Scientist: The target is a WGR domain protein from Planctomycetia, possibly just one domain of it, and the binder is a nanobody.

Target sequence: MENLIRLAFEAHSIELNRHRHYEITVGRDLFDDWTVAIRYGRVGAGGQAQRWAAKQTADVKRLVSERLRRRLTAKKRIGCPYRLVMLDSAPGLDAAAWLPRELMARFF

Starting nanobody: QVQLVETGGGLVQPGGSLRLSCTASGFTSNISFATWYRQAPGKQRELVAVIFVKTGSTNYTDSVRGRFTISRDNTKNMVYLQMNSLKPEDTAVYYCNVGSSRSWGQGTQVTVSS

Structure prediction before any mutation:
Amino acid sequence: MENLIRLAFEAHSIELNRHRHYEITVGRDLFDDWTVAIRYGRVGAGGQAQRWAAKQTADVKRLVSERLRRRLTAKKRIGCPYRLVMLDSAPGLDAAAWLPRELMARFF
Amino acid sequence: QVQLVETGGGLVQPGGSLRLSCTASGFTSNISFATWYRQAPGKQRELVAVIFVKTGSTNYTDSVRGRFTISRDNTKNMVYLQMNSLKPEDTAVYYCNVGSSRSWGQGTQVTVSS
């Protein structure tokens, strides 16, 4: 398996004692399917993990966009917004094509 | 294997300016974005600015928007951070990255103090 793009987000509120992380990793598996791995939970804990695989990049991009839109409701749900803390990609990957500019700007 | 060298830091008064530079060597040619991060003592490293190479799009964290400008010289594999109107809270070690989060340079210290 090969990691191609990785996004890490964190949401913090001292007042509410909320310290959450959310990480999305796009990669390829041994069968040349695209993969999405999501890890999330409280900062410093083991948390939860989910994985998907897809044949088409469009399906991966749609999943990534859907999960990012869900993170935008965090302020209402947990009292603090997520912010991007890490952006990483493999050389040669057009990271902008995976990450819509307007949606990503919401996490700065 | 990528080597990153950050330069341009220093001691400056509030309201002053600095221009940081980042040189990447030992590097493959296909950078899709470049970033600047910073880390203040006792704090986690935070993302400051990003530039996407193909579109030229930029984003900045709220605390620096309008004061800092990230840019890239396509001909020299150089990434810059122009920092204007500096504040004491900008004091940190600044790190560049050109797409691989597993390679970090030593960083360059920026200190803003009266």

Where is the site?

Colleague: Mainly along the target's strand from L84 to S89, the loop after it, and the helical stretch out to F108. Numbering is sequential along each chain, with no antibody scheme. All structures and outcomes here are computed predictions, so real binding may differ.

Scientist: The first step is G99P in CDR3. The glycine makes a backbone hydrogen bond with target S89. Is predicted binding gained or reduced?

Colleague: Neither; it's about unchanged, so G99 stays. Proline only grazes target D88, S89 and A90, and binder S101 loses its hydrogen bonds to D88. Binder S100 takes over the backbone bond to S89 and meets target P91, which may compensate.

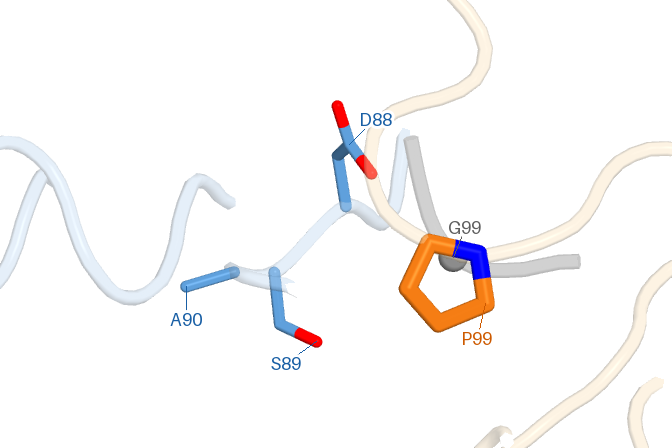
G99P beside target D88, S89 and A90, with the old side chain gray, the new one orange and target residues blue. These views use one predicted model apiece and draw its polar contacts as dashes; the text goes by what most predictions agree on, which may be fewer bonds.

Scientist: In CDR1, F33 rests against target L87, D88, S89 and A95. Would F33Y strengthen the grip?

Colleague: No, the predicted grip weakens. Tyrosine keeps those contacts and adds a hydrogen bond to the S89 backbone, so the contacts don't explain the decline. The spot may be too tight for a larger ring.

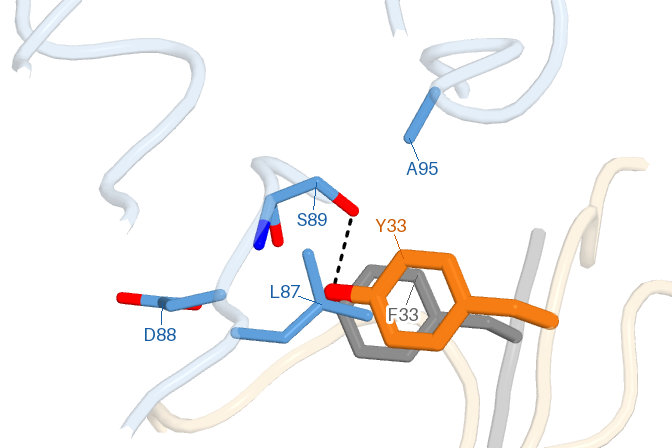
F33Y with target L87, D88, S89 and A95.

Scientist: S100 in CDR3 only brushes target D88 and S89. What does S100L do to binding?

Colleague: It weakens predicted binding. The variant has no reliable placement on the target, so I can't point to a contact as the cause.

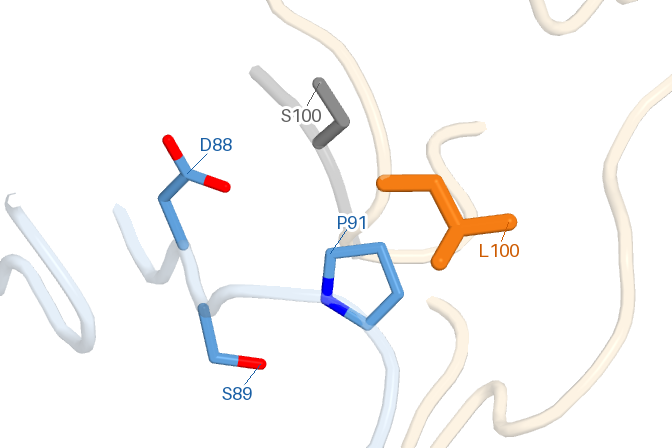
S100L laid onto the earlier design's pose, near target D88, S89 and P91.

Scientist: F52 in CDR2 lies against target L87 and A96. Should I expect F52Y to boost binding?

Colleague: No, expect a decline. Tyrosine leaves both residues for target R101, while binder S32 picks up target A95. The hydroxyl probably suits that nonpolar patch poorly and displaces the ring.

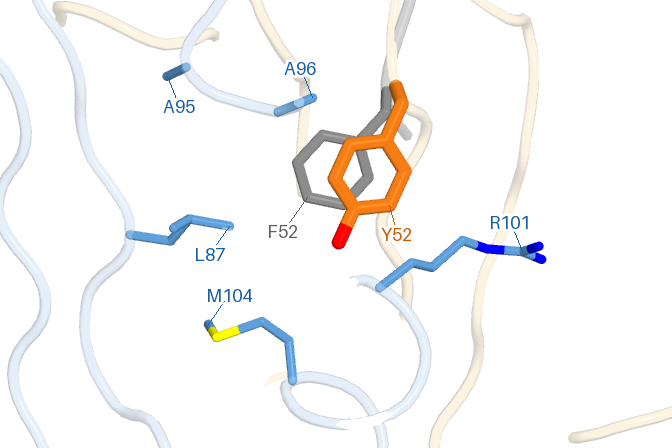
F52Y among target L87, A95, A96, R101 and M104.

Scientist: F33S + F52R replaces both phenylalanines, which share target L87 and between them cover D88, S89, A95 and A96. Is binding gained or reduced?

Colleague: Sharply reduced, in the prediction, and the complex has no dependable arrangement. A charge on that nonpolar patch could be costly, but this step alone can't separate the two substitutions.

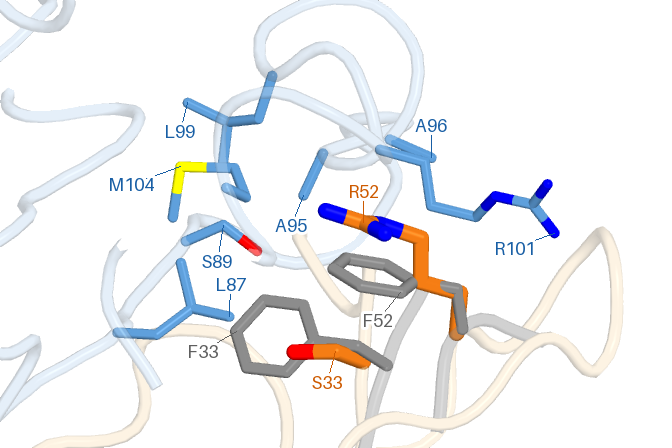
F33S + F52R laid onto the earlier design's pose, with target residues including L87, S89, A96 and R101.

Scientist: In CDR1, N30 touches target G92, while S32 touches D94 and hydrogen-bonds to the L93 backbone. Would N30R + S32N tighten the hold?

Colleague: No, predicted binding stays roughly where it is, and neither is kept. N32 retains serine's contacts and adds a hydrogen bond to target S89, while R30 hardly reaches G92. A small gain and loss may cancel.

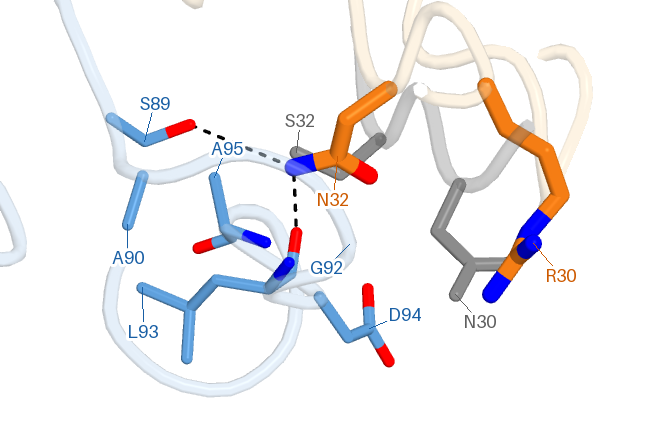
N30R + S32N by target S89, A90, G92, L93, D94 and A95.

Scientist: Back to G99 and its backbone bond with target S89. What does G99L do?

Colleague: It greatly weakens predicted binding, leaving no trustworthy pose. Since the compact proline is tolerated, I suspect there is too little room for a projecting side chain.

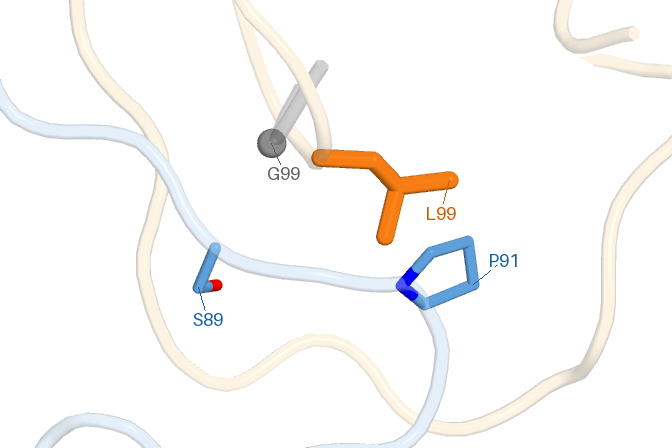
G99L near target S89 and P91.

Scientist: F33 covers target L87 to S89 and A95, and V50 in CDR2 touches target F108. Should I expect a boost from F33Q + V50I?

Colleague: No, expect about the same binding, so the parent sequence stands. Q33 keeps L87 and hydrogen-bonds to S89, and I50 still meets F108. The ring at 33 seems dispensable, at least in this pairing.

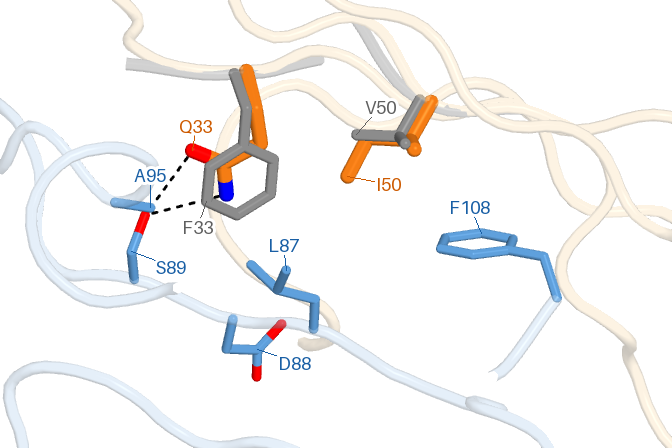
F33Q + V50I with target L87, D88, S89, A95 and F108.

Scientist: Now F33S alone, replacing the same ring beside target L87 to S89. Is binding gained or reduced?

Colleague: Gained, as modelled, and F33S enters the parent sequence. Serine hydrogen-bonds to target S89. Binder F52 adds target A95 and L99, and binder S32 shifts from target D94 to L93. Removing bulk probably lets these neighbours settle closer. It also points to F52R as the trouble in the earlier pair.

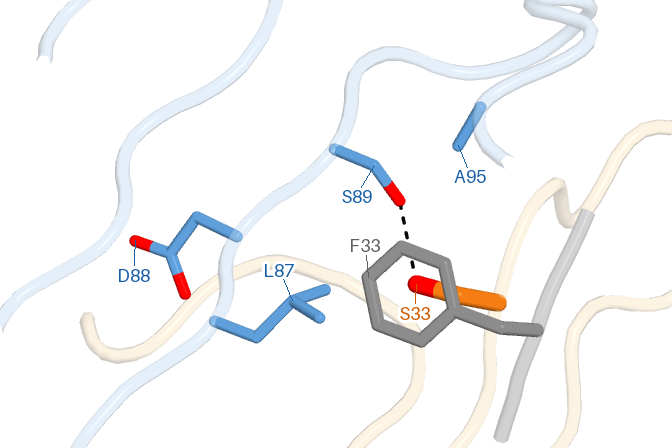
F33S with target L87, D88, S89 and A95.

Scientist: S101 in CDR3 hydrogen-bonds to target D88, including through its backbone. Would S101E strengthen the grip?

Colleague: No, the modelled grip weakens. Glutamate barely reaches D88, and repulsion between the two acids is a plausible reason. Binder G99 loses its bond to target S89 and binder T55 loses target A96, though binder V50 gains target L87.

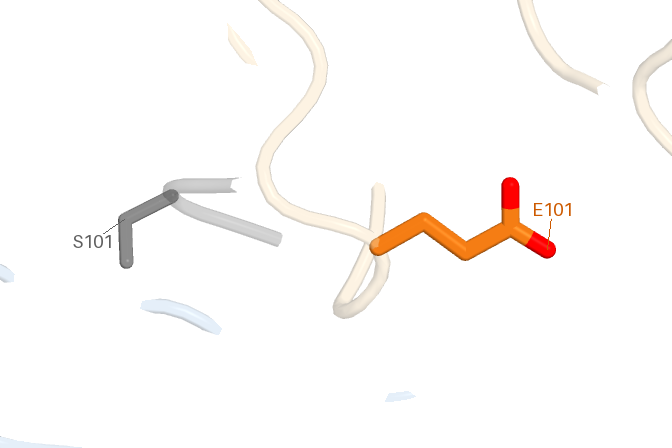
S101E, with the old binder laid onto the new pose and no target residue close enough to be drawn.

Scientist: S32 now hydrogen-bonds to target S89 and the A90 backbone, and touches L93. What does S32N do on its own?

Colleague: It weakens predicted binding considerably. Asparagine bonds to the A90 and L93 backbones and touches G92 and L93, but the S89 bond goes. Binder F52 also loses target L99, and binder T55 loses A96. S32N is tolerated alongside N30R and F33, so its cost seems to depend on context; perhaps the fit with S33 leaves less room.

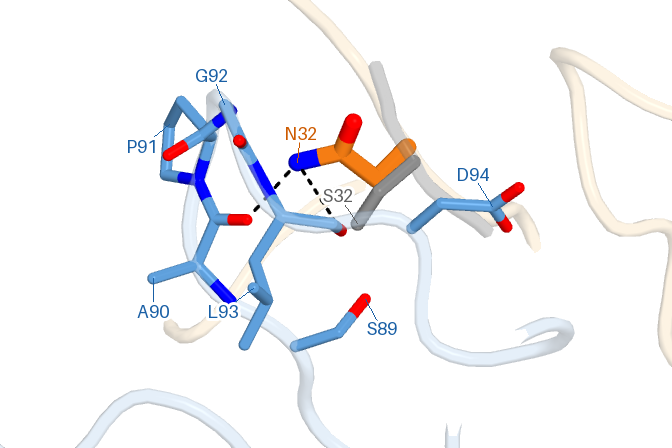
S32N against the target stretch from S89 to D94.

Scientist: F52 now contacts target L87, A95, A96 and L99, and S57 in CDR2 hydrogen-bonds to target R101. Should I expect F52R + S57G to help?

Colleague: No, expect a steep decline, with no convincing bound arrangement. Both variants containing R52 fare badly, consistent with a patch that prefers a nonpolar ring, although glycine's lack of a hydroxyl could contribute.

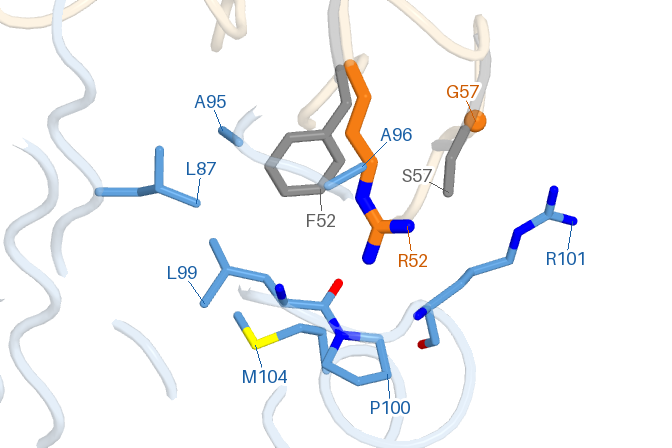
F52R + S57G laid onto the earlier design's pose, with target residues including L87, A96, L99 and R101.

Scientist: S33 bonds to target S89, and S57 to target R101. Is binding gained or reduced with S33T + S57R?

Colleague: Gained, by prediction, and both join the parent sequence. T33 keeps the S89 bond, adds another through its backbone, and touches target L87. R57 lies along target A96 and R101 and bonds to the A96 and L99 backbones, while binder T55 loses A96. The new contacts seem to outweigh having two positive charges close together, but neither substitution can claim the credit alone.

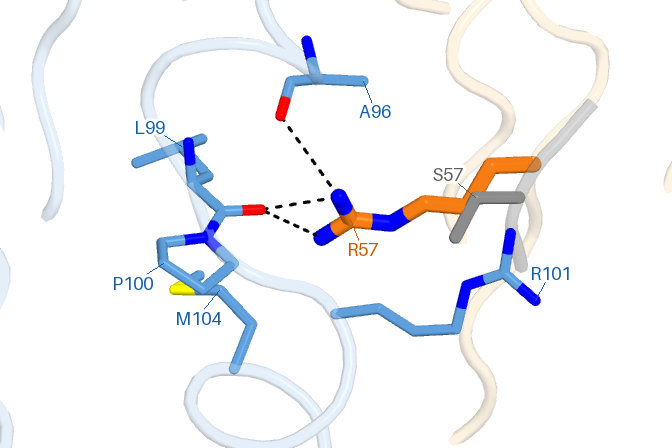
S57R with target A96, L99, P100, R101 and M104.

Scientist: N59 in CDR2 sits against target F108. Would N59R improve the hold?

Colleague: No, the predicted hold is much weaker, and no pose is credible. Arginine may be too long here, or its charge unwelcome near binder R57 and target R101.

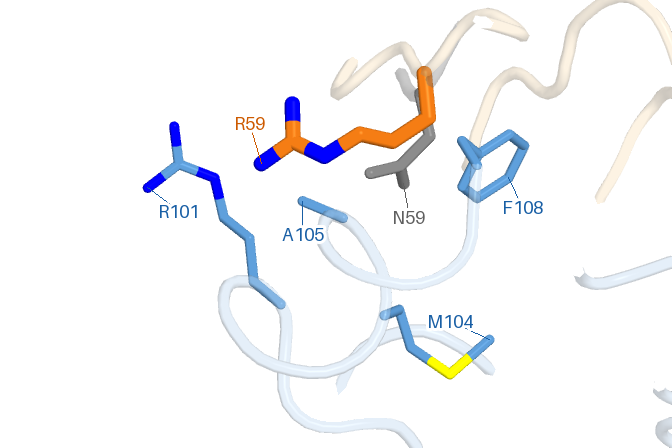
N59R near target R101, M104, A105 and F108.

Scientist: And what does N59L do, in place of that asparagine next to target F108?

Colleague: It also greatly weakens predicted binding. Leucine touches target A105 as well as F108, but binder R57 loses its bond to the target L99 backbone. Charge therefore can't be the whole story at 59; a changed shape there may disturb the neighbouring contacts.

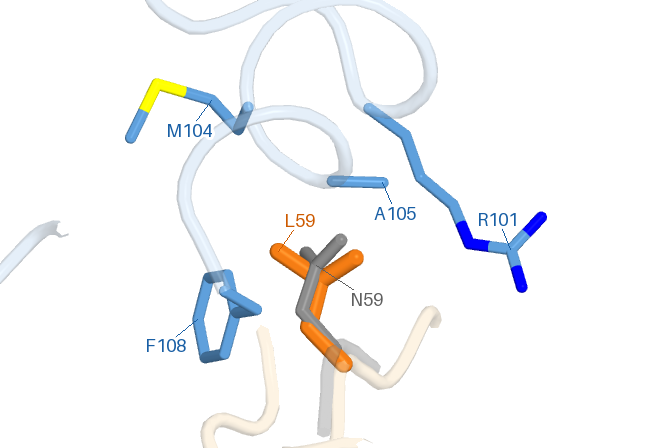
L59 from N59L beside target R101, M104, A105 and F108.

Scientist: N59 touches target F108, and G99 has its backbone bond to target S89. Should I expect a boost from N59S + G99N?

Colleague: No, expect a decline. S59 still touches F108, while N99 meets target P91 and gives up the S89 bond. Binder T33 loses its own backbone bond to S89, and binder S32 switches from the target L93 backbone to A90. Loosened pairing with S89 is a possible cause, though either substitution could be responsible.

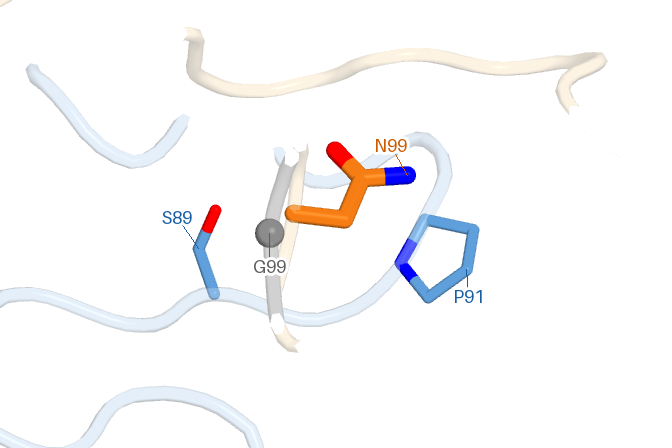
G99N with target S89 and P91.

Scientist: S100 has only a glancing contact with target D88. Is binding gained or reduced with S100F?

Colleague: Gained, in the prediction, and it is kept. The ring reaches target N3, L4, I5 and R6 as well as D88, S89 and A90, apparently bridging two strands. Leucine's decline suggests that greasiness alone isn't enough and a broad, flat ring matters, though that comparison involves a different parent sequence.

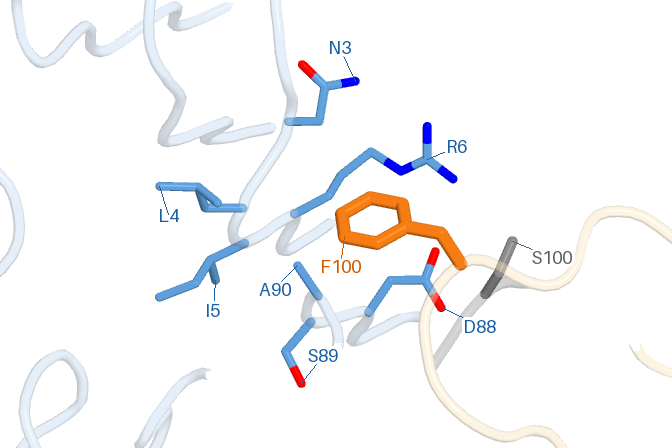
S100F against target N3 to R6 and D88 to A90.

Scientist: Which design comes out best overall?

Colleague: The one carrying F33T + S57R + S100F. Its predicted binding is far better than the starting nanobody's, and its interface is modelled with confidence.

Final sequence: QVQLVETGGGLVQPGGSLRLSCTASGFTSNISTATWYRQAPGKQRELVAVIFVKTGRTNYTDSVRGRFTISRDNTKNMVYLQMNSLKPEDTAVYYCNVGFSRSWGQGTQVTVSS

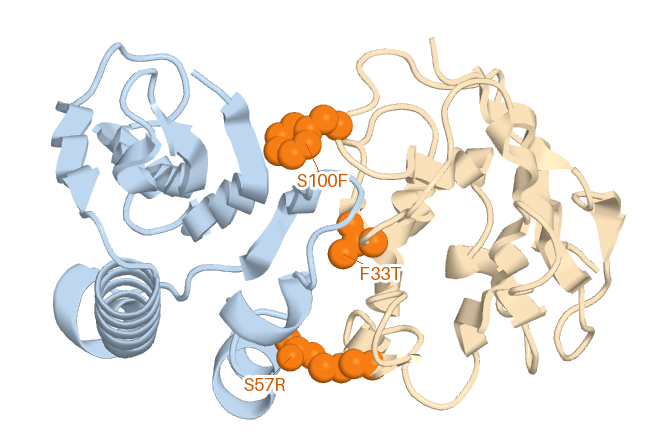
The whole final complex, with the target pale blue, the binder pale orange, and side chains that differ from the start as orange spheres.

Scientist: So what does this target want from a binder?

Colleague: The predictions favor small hydroxyl side chains at binder positions 32 and 33, hydrogen-bonding to target S89. They favor phenylalanine at 52, over the nonpolar patch of target L87, A95, A96 and L99, and at 100, across the target's strands. Arginine at 57, reaching the target backbone at L99, is favored together with T33. Binder L47, V50 and N59 cover target F108, and asparagine fares best of the residues tried at 59.

They disfavor aromatic bulk at binder position 33, a hydroxyl or charge on 52, leucine at 99 or 100, and an acid at 101 beside target D88. An added contact is expected to help only if its neighbours still fit.